The target is a bacterial ferritin-like domain-containing protein: MLRPLPGSEPARVLGLLDAFQAAEWAGAEAIGRWIVACADVRLRGGLRVIRARDRRHAALAEARLRSLGGVPGARPSRDLAALCGVVADPGVSDRSKLALLLGRLPAGEDARLGELVRGAQGDAETQALLETIVDDERASLRWLRRMRDALEREGA

The starting binder is a nanobody: QVQLVESGGGLVRPGGSLRLSCAASGSTDDISSMGWYRQAPGKQRELVARIIMGEGEEYADSVKGRFTISRDNAKNAVYLQMNSLKPEDTAVYYCNAKNYSTGYQTYWGQGTQVTVSS

The site is a largely helical patch of the target running from Arg78 to Arg104. Its nonpolar residues include Ala82, Leu83, Val86, Val92 and Leu100, and its charges are Arg78, Asp89 and Arg104. Numbering is sequential along each chain rather than by an antibody scheme, and all substitutions are in the binder. Every structure and binding change here is computed, not measured. Each variant is built on and compared with the incumbent, the best design up to that point.

The first variant changes isoleucine 52 to leucine, tyrosine 100 to valine, serine 101 to threonine and threonine 102 to glycine. Ile52, in CDR2, rests against target Val86, Val92 and Leu100. Tyr100, in CDR3, covers target Ala82, Gly85 and Val86 and hydrogen-bonds to Asp89. Ser101 grazes the target, and Thr102 has no lasting contact. The prediction is a large loss for binding. No reliable pose emerges, perhaps because two central side chains change at once.

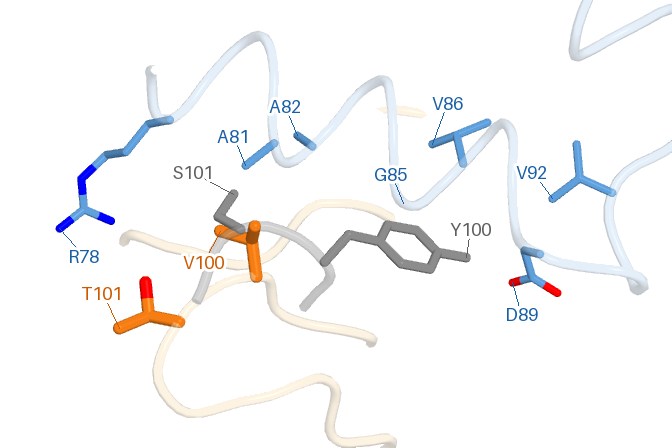
Tyrosine 100 to valine and serine 101 to threonine, overlaid on the incumbent's pose near target Ala82, Val86 and Asp89, with old side chains gray, new ones orange and target residues blue. In every panel, a dashed line is a polar contact in that particular model; the text goes by what most predictions agree on, which may be fewer bonds.

Another variant combines arginine 50 to phenylalanine, glycine 56 to leucine, tyrosine 100 to valine and tyrosine 104 to arginine. Besides Tyr100, this involves Arg50, which hydrogen-bonds to the target's Gly91 backbone, and Gly56 and Tyr104, which brush target Leu100 and Asp89 respectively. It is likely a major setback, with no dependable placement. Valine lacks tyrosine's reach and hydroxyl, though any of the four substitutions could contribute.

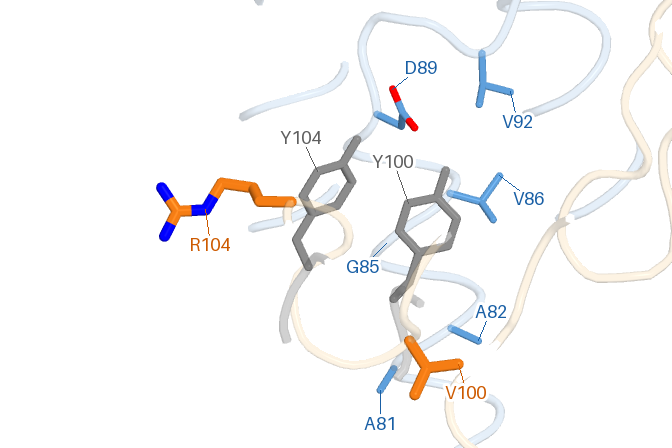
Tyrosine 100 to valine and tyrosine 104 to arginine, overlaid on the incumbent's pose near target Val86 and Asp89.

Methionine 53 to glutamate comes with tyrosine 100 to phenylalanine. Met53 lies against target Ala82, Leu83, Val86 and Arg104, and its backbone hydrogen-bonds to that arginine. The predicted verdict is a severely impaired binder, and the pose is uncertain. Putting a charge on a nonpolar patch and removing the hydroxyl that meets target Asp89 are both plausible costs.

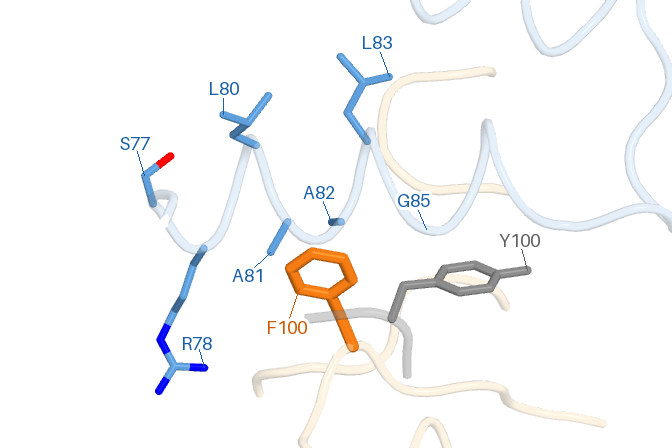
Tyrosine 100 to phenylalanine, overlaid on the incumbent's pose near target Arg78, Ala81 and Ala82.

Serine 32 to alanine is paired with isoleucine 52 to valine. Ser32, in CDR1, only skims target Ala82, while Ile52 sits among three nonpolar target residues. The model sees a heavy loss for binding and cannot settle on a pose. Valine is one carbon shorter and may leave that cluster underfilled.

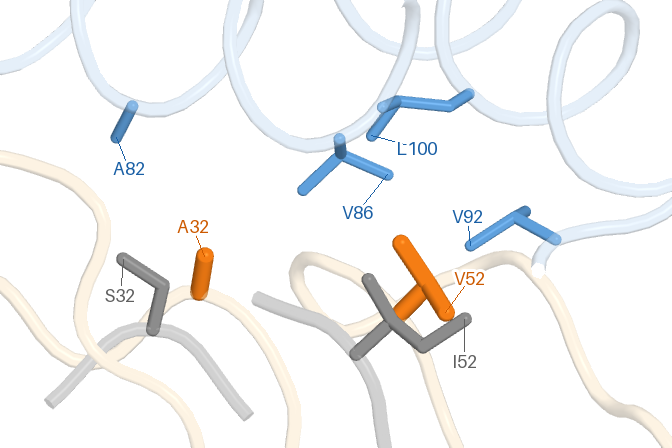
Isoleucine 52 to valine and serine 32 to alanine, with target Ala82, Val86, Val92 and Leu100.

A further variant carries serine 32 to aspartate, isoleucine 52 to leucine, tyrosine 100 to asparagine and serine 101 to alanine. The serines are marginal contacts near target Ala82, whereas Ile52 and Tyr100 both meet target Val86. This is likely a serious setback, again without a trustworthy pose. Leucine branches differently from isoleucine and asparagine has no ring, so either may fit poorly.

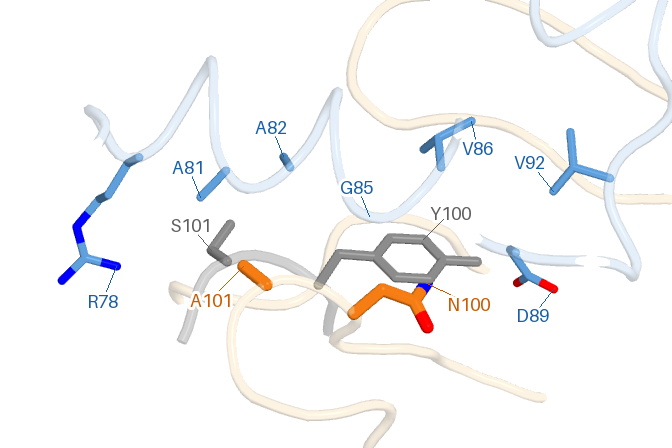
Tyrosine 100 to asparagine and serine 101 to alanine, overlaid on the incumbent's pose near target Ala82, Val86 and Asp89.

Arginine 50 to tyrosine, glutamate 58 to glutamine, tyrosine 100 to lysine and serine 101 to glycine are tried together. Glu58 hydrogen-bonds to target Ser93 and Ser96, Arg50 to Gly91 and Tyr100 to Asp89, while Ser101 is peripheral. The computed verdict is a badly impaired binder with no credible pose. Altering three hydrogen-bonding side chains together may be too much.

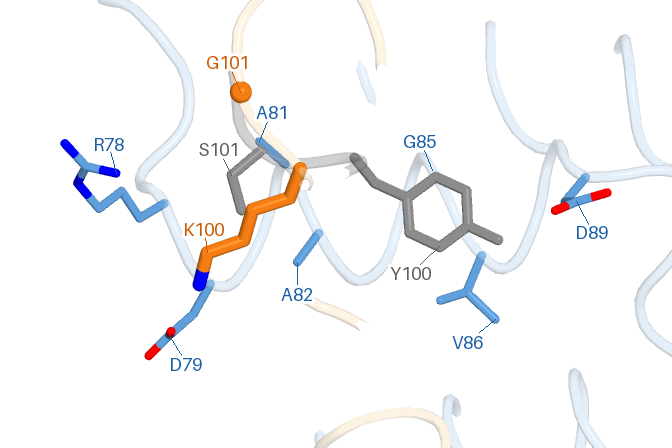
Tyrosine 100 to lysine and serine 101 to glycine, overlaid on the incumbent's pose near target Arg78, Ala82 and Asp89.

Aspartate 30 to methionine accompanies isoleucine 52 to valine. Asp30 forms a salt bridge with target Arg78, and Ile52 supplies nonpolar contact. The expected result is a large loss for binding, and the pose is unresolved. Both variants with Val52 fare this way, which casts suspicion on it without isolating it.

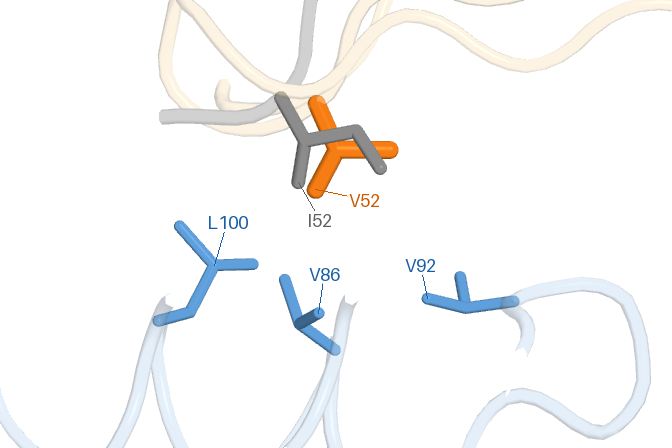
Isoleucine 52 to valine, with target Val86, Val92 and Leu100.

Aspartate 30 to tryptophan and arginine 50 to histidine replace the partners of target Arg78 and Gly91. In the model this is likely a wash, and the incumbent stays. Trp30 lies against target Arg78, while His50 only brushes Gly91 and Val92. Neither original polar bond appears essential, although the tryptophan's contact may offset a loss.

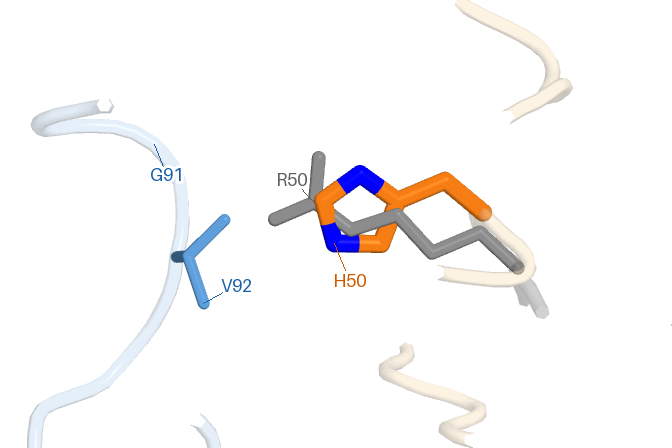
Arginine 50 to histidine, with target Gly91 and Val92.

The next variant has aspartate 30 to serine, glycine 56 to glutamate, glutamate 58 to tryptophan and serine 101 to threonine. Asp30 pairs with target Arg78 and Glu58 with Ser93 and Ser96, and the other two make only faint contact. The predicted verdict is an impaired binder. Glu56 reaches target Ser96 and Leu100, with a hydrogen bond to the serine, and Thr101 meets Ala82. However, Ser30 hardly reaches Arg78 and Trp58 holds no contact, and these losses seem to outweigh the additions.

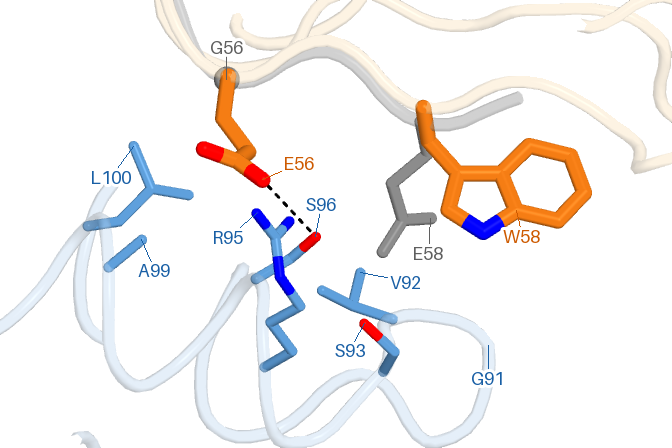
Glutamate 58 to tryptophan and glycine 56 to glutamate, with target Ser93, Ser96 and Leu100.

Arginine 50 to histidine returns alongside tyrosine 100 to phenylalanine, changing the hydrogen-bond partners of target Gly91 and Asp89. The prediction is a steep loss for binding, with no reliable pose. Since His50 is tolerated beside Trp30, the missing tyrosine hydroxyl is the likelier cause.

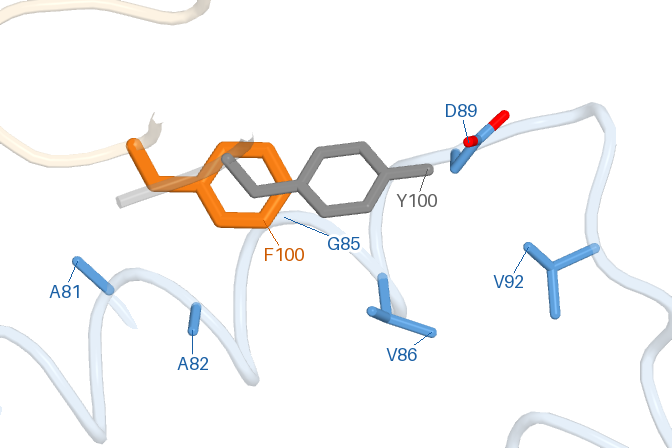
Tyrosine 100 to phenylalanine, with target Ala82, Gly85, Val86 and Asp89.

Another set is glutamate 55 to leucine, lysine 98 to arginine, serine 101 to valine and threonine 102 to histidine. Glu55 touches target Leu100 and forms a salt bridge with Arg104, Lys98 forms one with Asp89, and the other two contribute little. It is likely a major setback, and the binder cannot be placed with confidence. Losing the polar group at 55 may matter, but there are no contacts to confirm it.

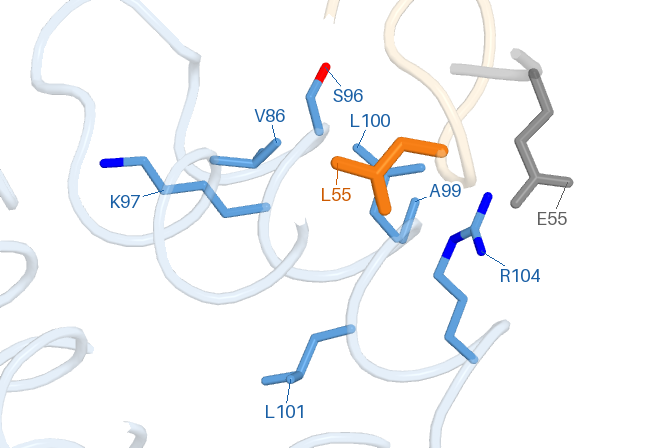
Glutamate 55 to leucine, overlaid on the incumbent's pose near target Leu100 and Arg104.

Aspartate 29 to serine is combined with methionine 53 to leucine. Asp29 has no lasting contact, and Met53 covers target Ala82, Leu83, Val86 and Arg104. The computed verdict is an improved binder, which becomes the incumbent. Leu53 keeps all of methionine's contacts, and Ser29 just reaches target Arg78. The contacts hardly explain the gain, though the less flexible leucine may suit this nonpolar patch.

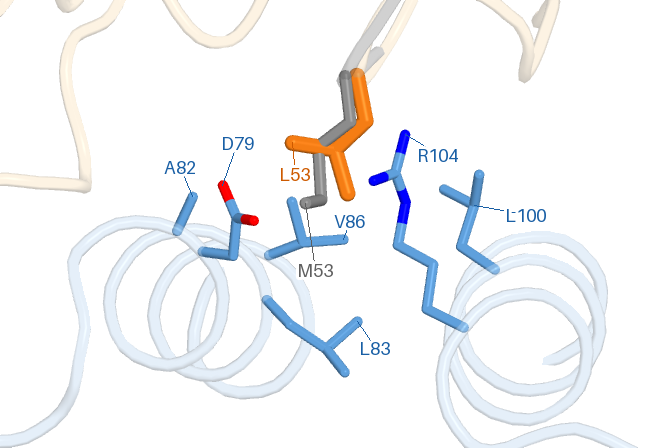
Methionine 53 to leucine, with target Ala82, Leu83, Val86 and Arg104.

Onto this go glutamate 55 to glutamine, glycine 56 to valine, lysine 98 to tyrosine and threonine 106 to aspartate. Glu55 and Lys98 hold salt bridges to target Arg104 and Asp89, Gly56 skims Leu100, and Thr106 is off the interface. The model sees a gain for binding, and all four carry forward. Gln55 keeps target Leu100 and hydrogen-bonds to Arg104, Val56 nestles against Ser96, Ala99 and Leu100, and Ser101 settles against Ala82. Tyr98 and Asp106 make no stable contact. The added nonpolar surface may more than repay two lost salt bridges.

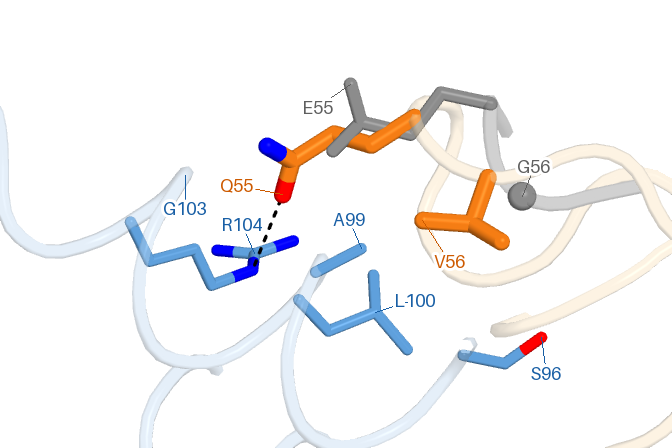
Glutamate 55 to glutamine and glycine 56 to valine, with target Ser96, Ala99, Leu100 and Arg104.

Next come arginine 50 to alanine, isoleucine 52 to leucine, valine 56 to phenylalanine and tyrosine 104 to arginine. Arg50 bonds to target Gly91, Ile52 and Val56 both touch Leu100, and Tyr104 now grazes Gly85. This is likely a severe setback, with no dependable pose. Leu52 is again a suspect, and a ring at 56 may crowd the target helix.

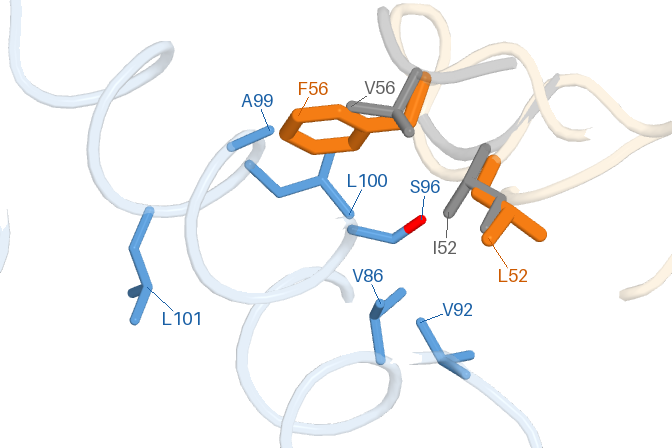
Isoleucine 52 to leucine and valine 56 to phenylalanine, overlaid on the incumbent's pose near target Val86, Ala99 and Leu100.

Glutamine 55 to isoleucine is paired with asparagine 99 to threonine. Gln55 touches target Leu100 and hydrogen-bonds to Arg104, while Asn99 has no regular partner. The predicted verdict is a greatly impaired binder. Ile55 touches both target residues without the hydrogen bond, and Leu53 loses contact with Arg104. As with Leu55, a nonpolar side chain may sit poorly beside the arginine, although Thr99, still out of contact, could disturb CDR3.

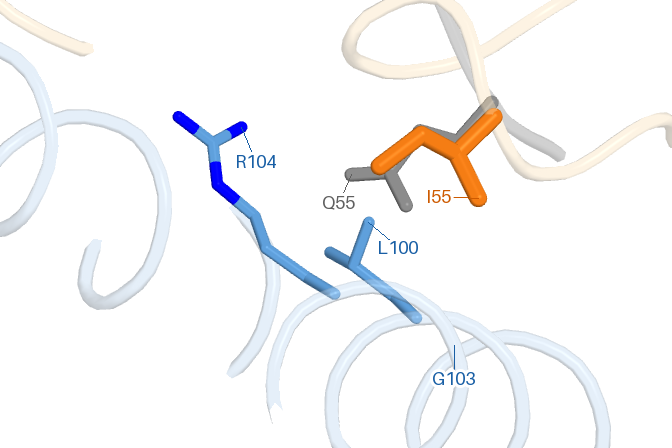
Glutamine 55 to isoleucine, with target Leu100 and Arg104.

Tyrosine 98 to arginine comes with tyrosine 104 to proline. Tyr98 has no stable contact, and Tyr104 only skims target Gly85. The prediction is a gain for binding, making this the incumbent. Arg98 restores a salt bridge to target Asp89, Pro104 stays clear of the target, and Ser101 eases off Ala82. The charge pair is the likeliest reason, though proline may also stiffen the loop. Arg98 also appears in an earlier losing set, so its effect may depend on its companions.

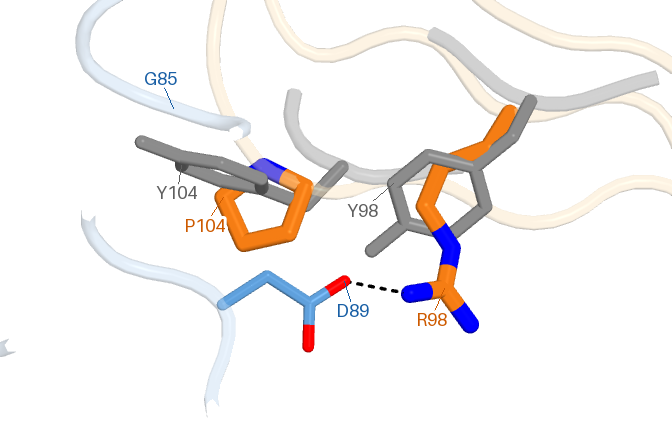
Tyrosine 98 to arginine and tyrosine 104 to proline, with target Gly85 and Asp89.

Leucine 53 to methionine is tried with tyrosine 100 to arginine. Leu53 now lies against target Leu83, Val86 and Leu100, and Tyr100 still spans Ala82 to Asp89. It is likely a major setback. Met53 keeps leucine's contacts and adds target Ala82. Arg100 touches Ala82 but loses Gly85, Val86 and Asp89, and ends up against the like charge of target Arg78. That lost contact and repulsion probably dominate.

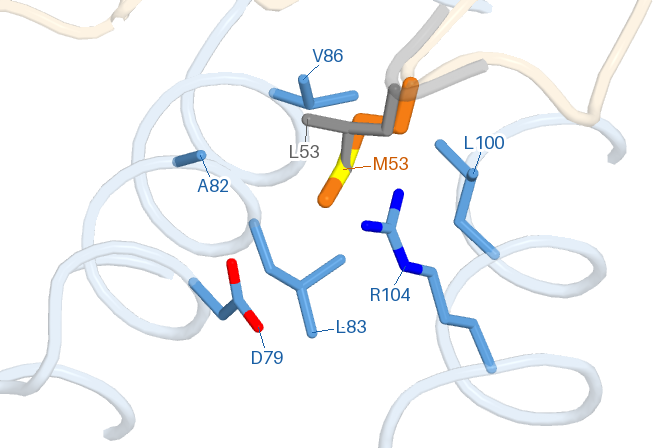
Leucine 53 to methionine, with target Ala82, Leu83, Val86 and Leu100.

The best design overall carries Ser29, Leu53, Gln55, Val56, Arg98, Pro104 and Asp106. Its interface is modelled with confidence, and it is predicted to bind far better than the start.

Its sequence is: QVQLVESGGGLVRPGGSLRLSCAASGSTSDISSMGWYRQAPGKQRELVARIILGQVEEYADSVKGRFTISRDNAKNAVYLQMNSLKPEDTAVYYCNARNYSTGPQDYWGQGTQVTVSS

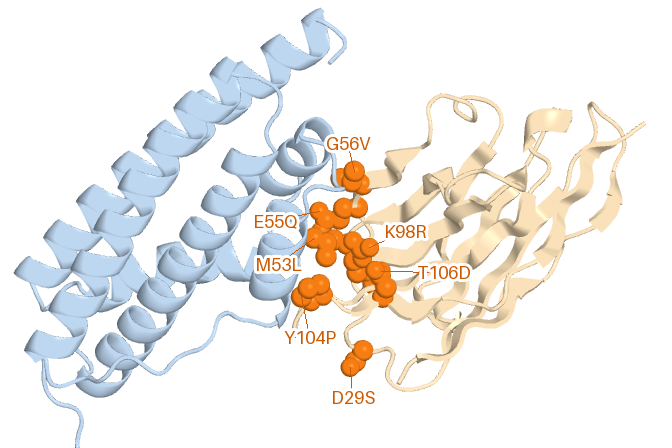
The final complex, with the target pale blue, the binder pale orange and side chains that differ from the start as orange spheres.

The predictions favor a nonpolar CDR2 core, with isoleucine at 52 against target Val86, Val92 and Leu100, leucine at 53 against Leu83 and Val86, and a compact valine at 56 against Ala99 and Leu100. In CDR3 they favor tyrosine at 100, whose ring covers the target helix while it hydrogen-bonds to Asp89, and arginine at 98 to pair with that same aspartate.

Around this core, they favor keeping Glu58 for target Ser93 and Ser96, and a polar residue such as glutamine at 55, although the best design has no firm contact with target Arg104. Asp30 and Arg50 still bond to target Arg78 and Gly91 but appear more replaceable.

Above all, the predictions argue against replacing Ile52 or Tyr100. Every variant that does so is computed to bind far worse, even with close analogues, though neither is ever changed alone. More tentatively, they disfavor an acid at 53, a purely nonpolar residue at 55, and bulky rings at 56 or 58.